# Reading a nanobody interface on the bacterial PC4 C-terminal domain-containing protein, mutation by mutation

The target is a bacterial transcriptional coactivator p15 (PC4) C-terminal domain-containing protein.

Target sequence: MRFEFERSATEKLVIEDTEYKGRELVTLRIYFLADNEEWLPTKKGVTFKREQLEEVLAALTKIKNGG

Starting nanobody (VHH) sequence: EVQLVESGGGLVQPGGSLRLSCAASGVTGNVIVTGWFRQAPGKGREFVATHRGGTPGGRTNYADSVKGRFTISRDNAGNSVYLQMNSLRAEDTAVYYCLFIELPEGNLDDLNYYWGQGTQVTVSS

Predicted complex (target, then binder):
């Protein structure tokens, strides 16, 4: 499952779930547009374990609500 | 140490075919993108093809100039990527570089770009 958010004509934020060696992960990463033809990942990103997702959502909900 | 070794380049007549190979050693992390770029004399490095995602059914993308003629494939068991180049044209003449993009095993927030040393492809009558 993958969600994309435009940042500019040449950058986007990609939020996706992934799996590596049996571990479920969630990644937020900036991608850039190479040669106007291909999106490639950048070093700007963070990955967390899927079991942390509830805590992350709770924190984001508090930020959205102002507190 | 990660090392990428390209092979399969050479001299070929227009309309001919070549198969490039890129073998990676020392990779311990998650390789999320493999691909090929090329550089003609006096020009910048340009996109040719990428393969991303798992097998079977990973996603491929191609530069418009090579669609229908070039096919990228990946052997996850050997950490190798291939480029089958058919119906070659003079404008395909370039040094071809393979690319591996890795999420390191010990730091899932980081990522590394690895480039090969290049293999020459020359298309000439």
């Amino acid at each position: 499952m993958r969600f994309e958010f435009e940042r500019s004509a040449t950058e986007k934020l990609v939020i996706e779930d992934t799996e590596y060696k049996g571990r479920e992960l969630v990644t937020l990463r900036i991608y850039f547009l190479a040669d106007n033809e291909e999106w490639l990942p950048t070093k700007k990103g963070v990955t967390f374990k899927r079991e942390q997702l509830e805590e992350v959502l709770a924190a984001l909900t508090k930020i959205k609500n102002g507190g | 140490e990660v090392q990428l070794v390209e092979s399969g380049g050479g001299l070929v007549q227009p309309g001919g075919s070549l198969r490039l190979s890129c073998a990676a050693s020392g990779v311990t992390g998650n390789v999320i993108v493999t691909g090929w770029f090329r550089q003609a004399p006096g020009k910048g490095r340009e996109f040719v093809a990428t393969h991303r995602g798992g097998t079977p059914g990973g996603r491929t993308n191609y530069a418009d100039s090579v669609k229908g003629r070039f096919t990228i494939s990946r052997d996850n068991a050997g950490n190798s990527v291939y480029l089958q180049m058919n119906s070659l044209r003079a404008e395909d003449t370039a040094v071809y570089y393979c690319l591996f993009i890795e999420l390191p095993e010990g730091n899932l927030d980081d990522l590394n770009y690895y480039w090969g040393q290049g293999t020459q492809v020359t298309v000439s009558s």

Every structure here is a computer prediction, and every outcome is an interface score calculated from such structures, not a laboratory measurement. Residues are numbered sequentially along each chain as shown.

## Round 1: N112F

The first mutation, N112F, leaves predicted affinity about level with the starting design, which therefore remains the reference. Asn112 lies in CDR3, the third of the nanobody's variable loops, and only grazes the target's Lys43. Phe112 does no more than that, despite its larger aromatic ring. Elsewhere, the binder's Phe37 gains packing against the target's Leu40. A likely reading is that side chain 112 sits too far out on the edge for its identity to matter much.

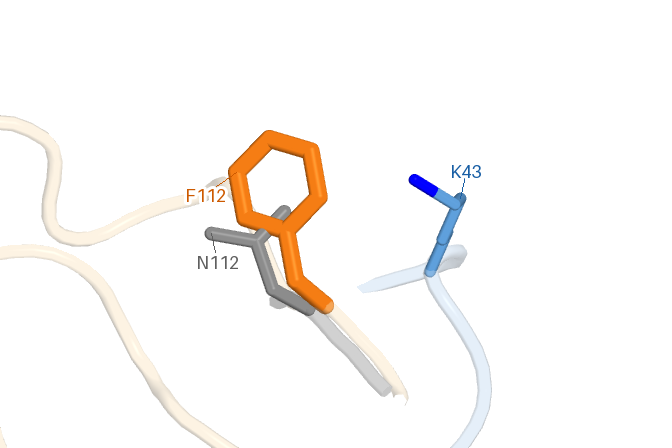
Close-up of N112F, with the old side chain in gray, the new one in orange and the target's Lys43 in blue. Throughout, dashed lines are the polar contacts of just the one model drawn; a bond that most other predictions lack is treated as absent in the text.

## Round 2: D109N

D109N, also in CDR3, is predicted to bind about as well as the reference, so Asp109 stays. In the reference, its side chain hydrogen-bonds to the backbone of the target's Thr47, its own backbone hydrogen-bonds to Arg29, and it packs against Val46. Asn109 keeps only the Thr47 bond. The neighboring Leu108 also loses its backbone hydrogen bond to Arg29. Since asparagine is neutral but still polar, the result suggests that a negative charge is not essential here.

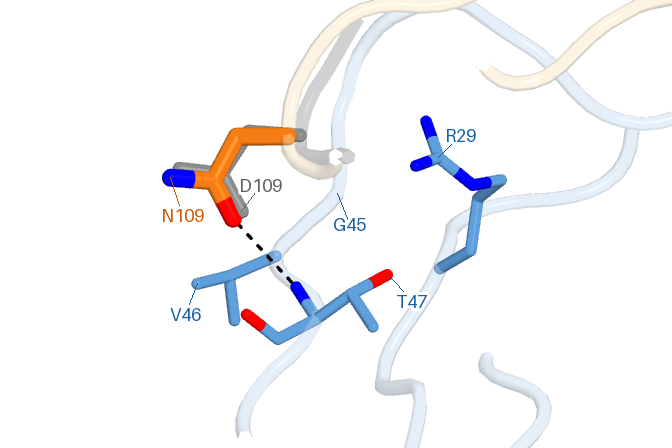
Close-up of D109N beside the target's Arg29, Gly45, Val46 and Thr47.

## Round 3: Y113F

Y113F underperforms the reference in silico, and Tyr113 is retained. This CDR3 tyrosine packs on the target's Leu40 while its side chain hydrogen-bonds to the backbone of Pro41. Phenylalanine keeps the aromatic ring but has no hydroxyl, so it cannot make that bond. The loss probably contributes to the decline, although the model does not place Phe113 reliably enough to show what replaces the old contacts.

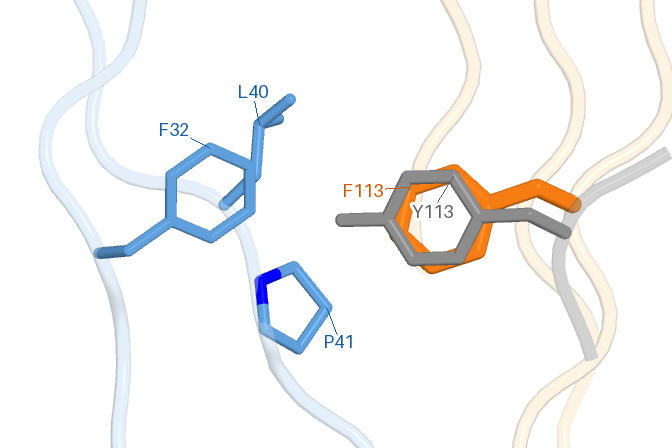
Close-up of Y113F beside the target's Phe32, Leu40 and Pro41.

## Round 4: T50K

T50K, in CDR2, is expected to reduce affinity sharply, and the reference is unchanged. Thr50 is a small residue that both packs against the target's Glu38 and hydrogen-bonds to it. On charge alone, a lysine near a glutamate might look attractive. Yet the position of Lys50 is uncertain in the prediction, so no new salt bridge can be claimed. One plausible explanation is size: lysine's long, flexible chain must fit where a compact threonine sat.

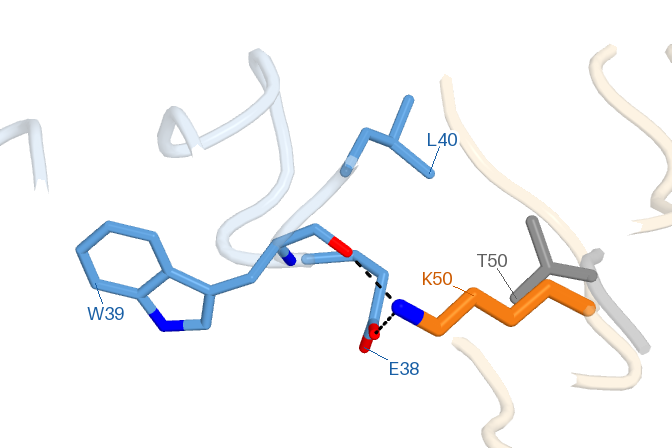
Close-up of T50K beside the target's Glu38, Trp39 and Leu40.

## Round 5: L99Y

With L99Y, predicted affinity decreases greatly, so Leu99 stays in the reference. This residue, near the start of CDR3, makes only slight contact with the target's Leu40. The modeled position of Tyr99 is too uncertain to compare contacts directly. Tyrosine is bulkier than leucine and carries a polar hydroxyl, and either property may be poorly tolerated here. The result also warns against treating a residue with few target contacts as free to change.

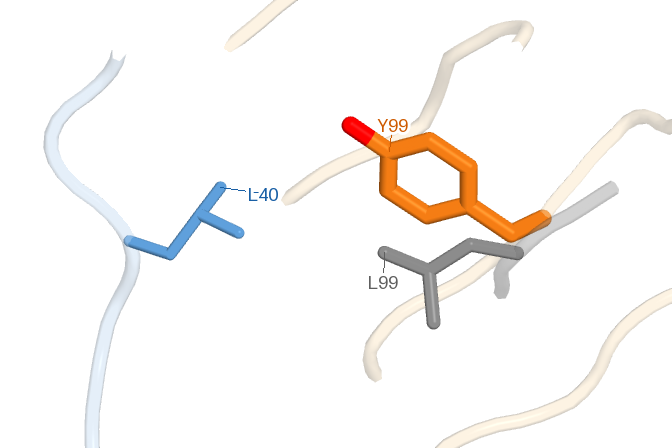
Close-up of L99Y beside the target's Leu40.

## Round 6: L111W

L111W falls far below the reference in silico and is not carried forward. Leu111, in CDR3, packs on the target's Pro41, Thr42 and Lys43, and its backbone hydrogen-bonds to Lys43. Tryptophan is also largely nonpolar, so a loss of greasy character is not the obvious problem. Its much greater bulk is the likelier one, though the prediction gives no dependable placement for Trp111 that would confirm a clash.

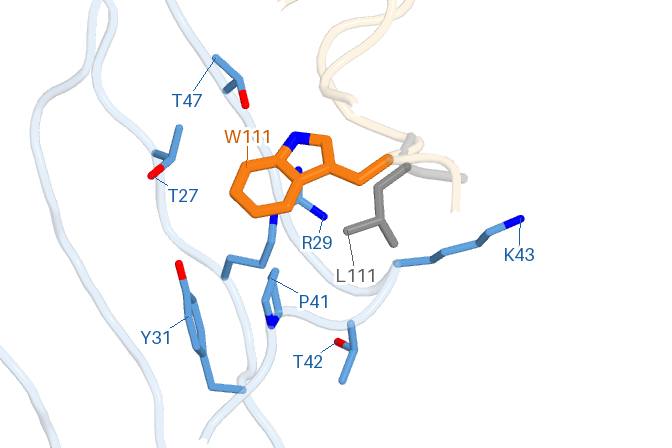
Close-up of L111W beside the target's Thr27, Arg29, Tyr31, Pro41, Thr42, Lys43 and Thr47.

## Round 7: N30W

N30W is predicted to match the reference approximately, so Asn30 remains. In CDR1, Asn30 packs on the target's Tyr20. Trp30 keeps that contact, adds packing on Thr18 and gains a backbone hydrogen bond to Tyr20. Meanwhile, Leu108 in CDR3 loses its packing on Leu25. The new contacts may be offset by that loss, which would fit a result with no clear change.

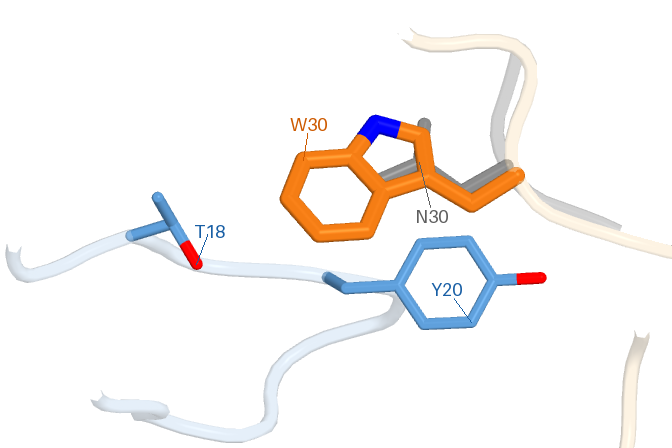
Close-up of N30W beside the target's Thr18 and Tyr20.

## Round 8: N30Y

At the same position, N30Y also leaves predicted affinity about where it was, and the reference still carries Asn30. Tyr30 packs on the target's Thr18 and Tyr20 and hydrogen-bonds to Thr18. That is a richer set of contacts than asparagine makes, but it brings no clear predicted gain. The contacts alone do not explain why. What the two aromatic mutations do show is that this site can accept a large side chain without a clear penalty.

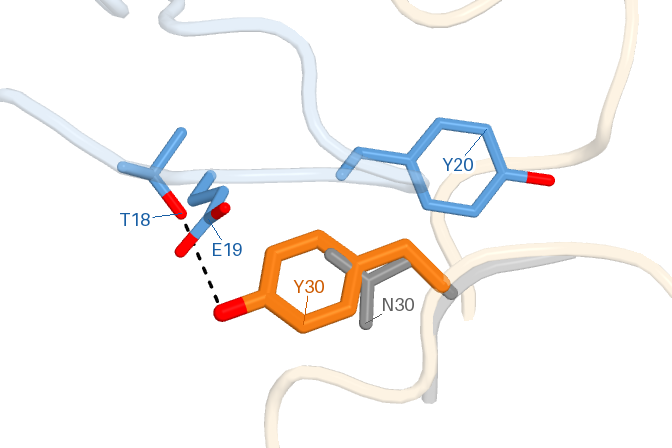
Close-up of N30Y beside the target's Thr18, Glu19 and Tyr20.

## Round 9: L99M/Y113H

The pair L99M/Y113H is expected to reduce affinity strongly, leaving the reference as it was. Leu99 barely meets the target's Leu40, whereas Tyr113 packs on Leu40 and bonds through its side chain to the backbone of Pro41. Neither Met99 nor His113 has a trustworthy modeled position. Replacing tyrosine with the smaller, more polar histidine may weaken the packing on Leu40, but the two mutations arrive together and their effects cannot be separated.

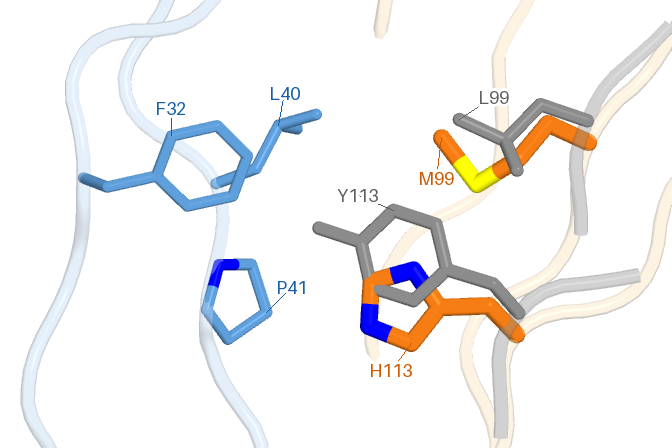
Close-up of Y113H and L99M beside the target's Phe32, Leu40 and Pro41.

## Round 10: R52H

R52H outperforms the reference in silico, and His52 is carried forward. In CDR2, Arg52 forms a salt bridge with the target's Glu38 and hydrogen-bonds to the backbone of Trp39, but it also lies close to the positively charged Arg2. His52 keeps a hydrogen bond to Glu38 while giving up the other listed interactions. Leu108 loses packing on Leu25 as well. The gain therefore does not come from a longer list of contacts. Less repulsion from Arg2 is a reasonable inference, since histidine usually carries less positive charge than arginine.

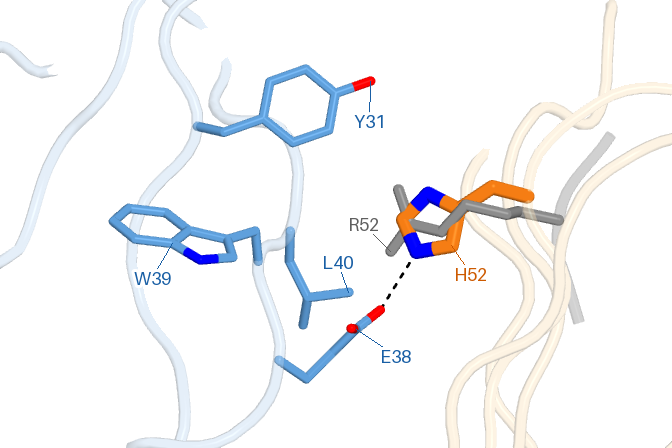
Close-up of R52H beside the target's Tyr31, Glu38, Trp39 and Leu40.

## Round 11: D109S/L111V

Adding D109S/L111V to the His52 design increases predicted affinity again, and both mutations join the reference. Ser109 reproduces the contacts of Asp109: a backbone hydrogen bond to the target's Arg29, packing on Val46, and a side-chain hydrogen bond to the backbone of Thr47. Val111 still packs on Arg29, Thr42 and Lys43 and keeps its backbone bond to Lys43, but no longer packs on Pro41. Smaller side chains evidently preserve most of this contact surface in the model. Which of the two is responsible for the improvement remains unknown.

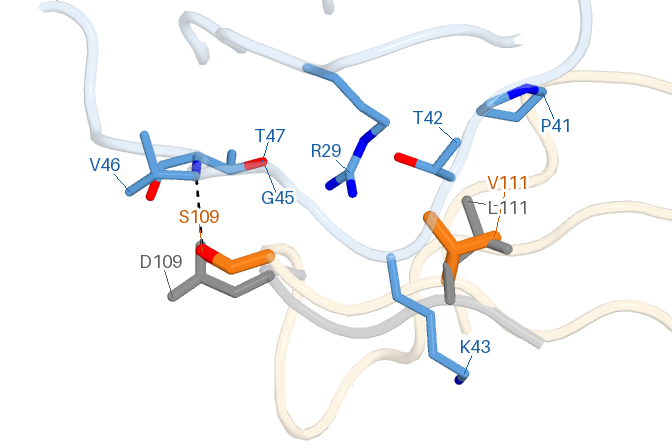
Close-up of L111V and D109S beside the target's Arg29, Pro41, Thr42, Lys43, Gly45, Val46 and Thr47.

## Round 12: H52F/D110W

H52F/D110W underperforms the new reference by a wide margin, so His52 and Asp110 both stay. Phe52 packs on the target's Tyr31 and Glu38 but loses histidine's hydrogen bond to Glu38. Trp110 packs on Lys43, where Asp110 had formed a salt bridge. The backbone bond from Val111 to Lys43 disappears too. Exchanging polar and charged partners for aromatic surface probably suits Glu38 and Lys43 poorly, but this pair cannot show which exchange costs more.

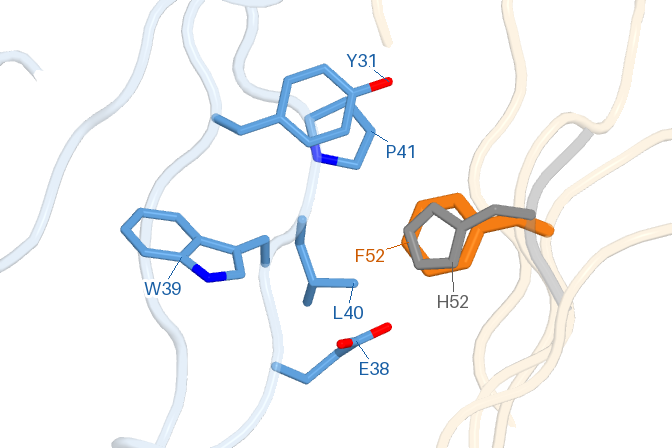
Close-up of H52F beside the target's Tyr31, Glu38, Trp39, Leu40 and Pro41.

## Round 13: I32Y

I32Y is expected to reduce affinity, and Ile32 remains in the reference. This CDR1 isoleucine packs on the target's Pro41. Tyr32 retains that contact, adds packing on Glu16 and Tyr31, and hydrogen-bonds to both. Asn30 also gains hydrogen bonds, to Thr18 and to the backbone of Glu19. By contact count this should look like progress, so the listed interactions do not explain the decline. It is a useful reminder that more contacts need not mean a better predicted interface.

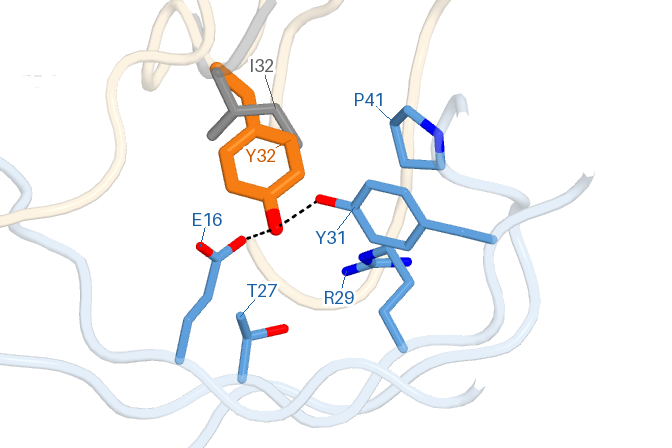
Close-up of I32Y beside the target's Glu16, Thr27, Arg29, Tyr31 and Pro41.

## Round 14: N30L

N30L outperforms the reference in silico, and Leu30 is carried forward. Asn30 packs only on the target's Tyr20; Leu30 packs on both Tyr20 and Thr18. Leucine is nonpolar, so it can cover Tyr20 without burying the polar amide of asparagine, a likely source of the gain. The earlier aromatic mutations here reached the same two target residues without a clear benefit, but they were judged against a different reference, so the comparison is indirect.

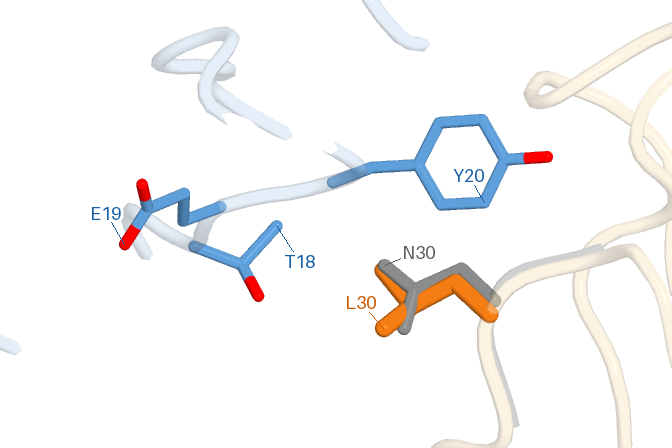
Close-up of N30L beside the target's Thr18, Glu19 and Tyr20.

## Round 15: E105S

E105S leaves predicted affinity essentially unchanged, and Glu105 stays. In CDR3, Glu105 packs on the target's Tyr20 and forms a salt bridge with Lys21. Ser105 is shorter and uncharged; it loses the salt bridge and just brushes Tyr20. The flat outcome suggests that this charge pair adds little to the predicted interface, perhaps because water can compensate for much of its loss.

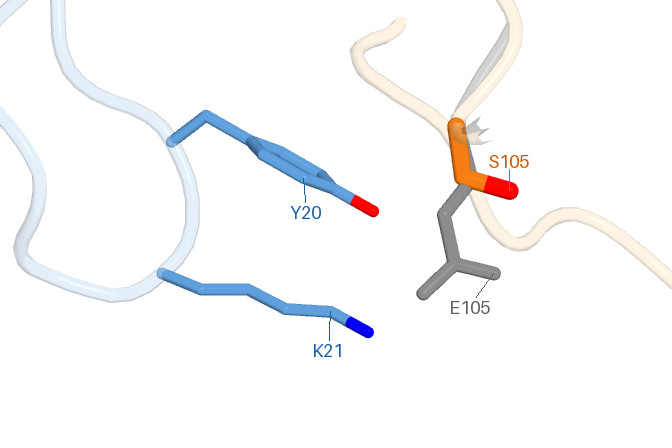
Close-up of E105S beside the target's Tyr20 and Lys21.

## Round 16: L103V

L103V is predicted to bind less well than the reference, so Leu103 is kept. This CDR3 leucine lightly touches the target's Thr27, Arg29 and Thr47. The shorter Val103 holds no consistent contact with the target, which may account for the decline. Asn112 gains a hydrogen bond to Lys43, but that does not rescue the overall prediction.

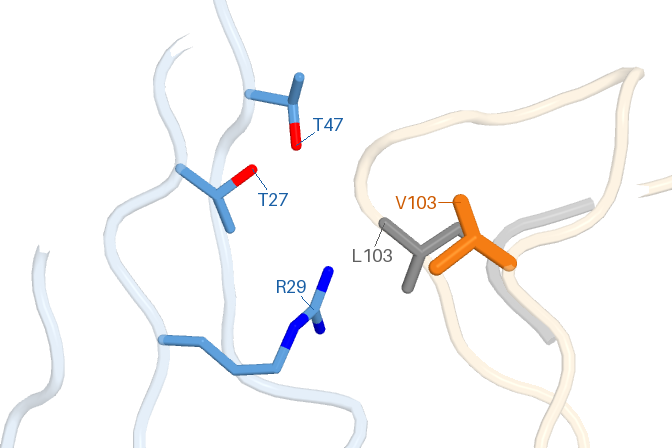
Close-up of L103V beside the target's Thr27, Arg29 and Thr47.

## Round 17: L30E

Returning to CDR1, L30E causes a large drop in predicted affinity, and Leu30 remains. Glu30 hydrogen-bonds to the target's Thr18 and still packs on Tyr20, but it loses leucine's packing on Thr18. The new hydrogen bond evidently does not compensate. A negatively charged side chain is probably a poor match for a contact built largely on nonpolar packing.

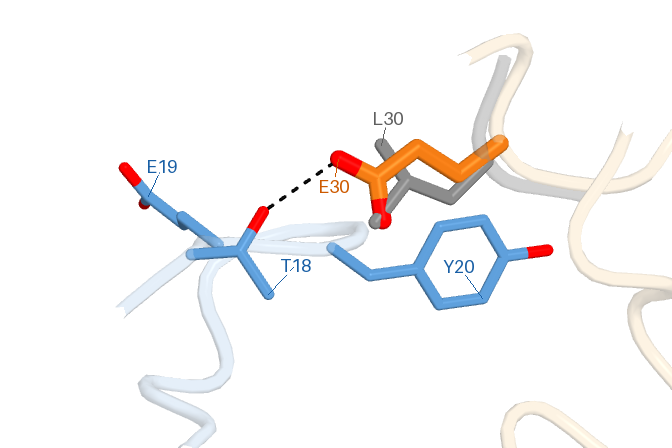
Close-up of L30E beside the target's Thr18, Glu19 and Tyr20.

## Round 18: D110E/Y113V

D110E/Y113V underperforms in silico, leaving the reference intact. Glu110 keeps the negative charge of Asp110 but not its salt bridge with the target's Lys43, and only skims Arg29. Val113 has neither tyrosine's ring nor its hydroxyl, and makes no lasting contact in place of those with Leu40 and Pro41. Val111 also loses packing on Thr42, while His52 gains a hydrogen bond to the backbone of Trp39. Losses at both mutated sites fit the decline, but their shares cannot be assigned.

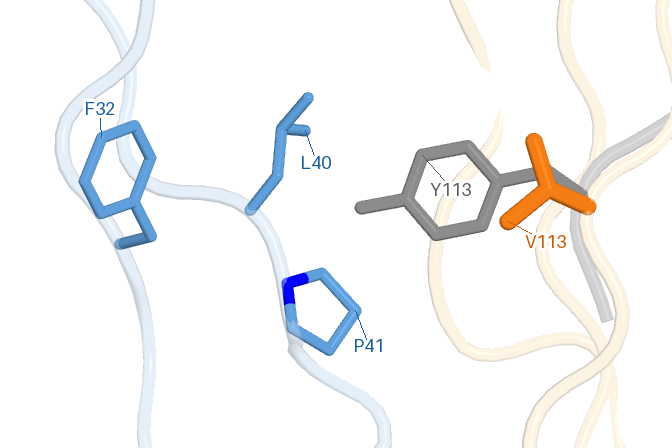
Close-up of Y113V beside the target's Phe32, Leu40 and Pro41.

## Round 19: G29L/T50S

G29L/T50S is expected to reduce affinity severely, so neither mutation is adopted. Leu29, like Gly29, barely reaches the target's Tyr20. Ser50 retains the hydrogen bond to Glu38 but loses threonine's packing there. Val111 stops packing on Arg29, even as His52 gains a bond to the backbone of Trp39 and Asp110 gains a backbone bond to Arg29. Replacing glycine can restrict a flexible loop, which may matter in CDR1, but the pair does not isolate that effect.

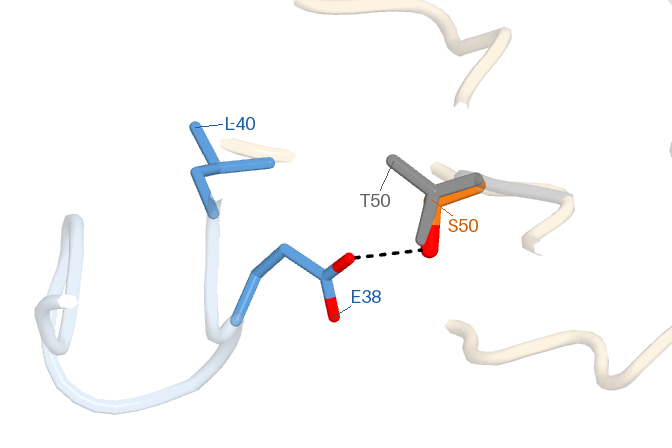
Close-up of T50S beside the target's Glu38 and Leu40.

## The best design

The best design overall is the reference established with N30L. It carries R52H, D109S, L111V and N30L, and its predicted affinity is far higher than that of the starting nanobody.

Final nanobody sequence: EVQLVESGGGLVQPGGSLRLSCAASGVTGLVIVTGWFRQAPGKGREFVATHHGGTPGGRTNYADSVKGRFTISRDNAGNSVYLQMNSLRAEDTAVYYCLFIELPEGNLSDVNYYWGQGTQVTVSS

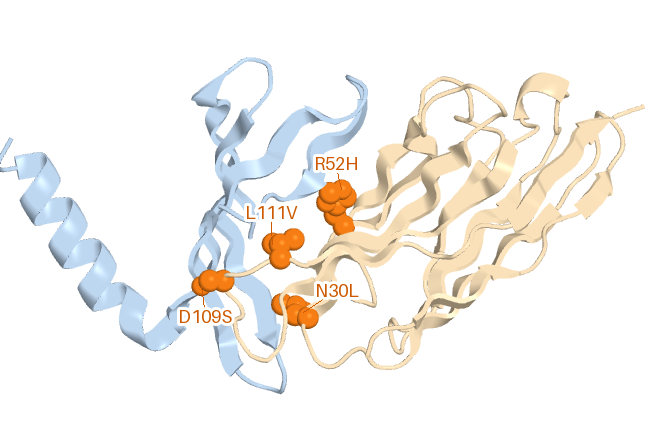
The whole final complex, with the target in pale blue, the binder in pale orange and the side chains that differ from the start shown as orange spheres.

## What this target wants from a binder

The predictions favor a nonpolar, uncharged side chain at binder position 30, facing the target's Thr18 and Tyr20. Leucine does best, the aromatic residues are tolerated, and glutamate is strongly disfavored. Nearby, Ile32 is better left alone than enlarged to tyrosine.

Around the target's Glu38, they favor compact polar residues: Thr50, and His52 in place of an arginine close to Arg2. Lysine at 50 is a clear liability. The poor results for serine at 50 and phenylalanine at 52 each came with a second mutation, so those lessons are less certain.

In CDR3, Tyr113 deserves protection for its packing on Leu40 and its bond to the backbone of Pro41; every replacement lowers the prediction, though only phenylalanine was examined alone. Leu99 and Leu103 also merit caution despite their slight contacts. Position 111 favors a modest nonpolar side chain over tryptophan, and position 109 accepts small polar ones, with serine and valine succeeding as a pair. Asp110 is best kept opposite Lys43, although both of its replacements were tested in combination. Positions 105 and 112 look more permissive.

Phe47, Asn61 and Asp64 also contact the target's Asp35, Glu37 and Glu38 in the final model, but were never varied, so their importance remains open. The broader lesson is to match size and charge to the local surface before seeking additional contacts.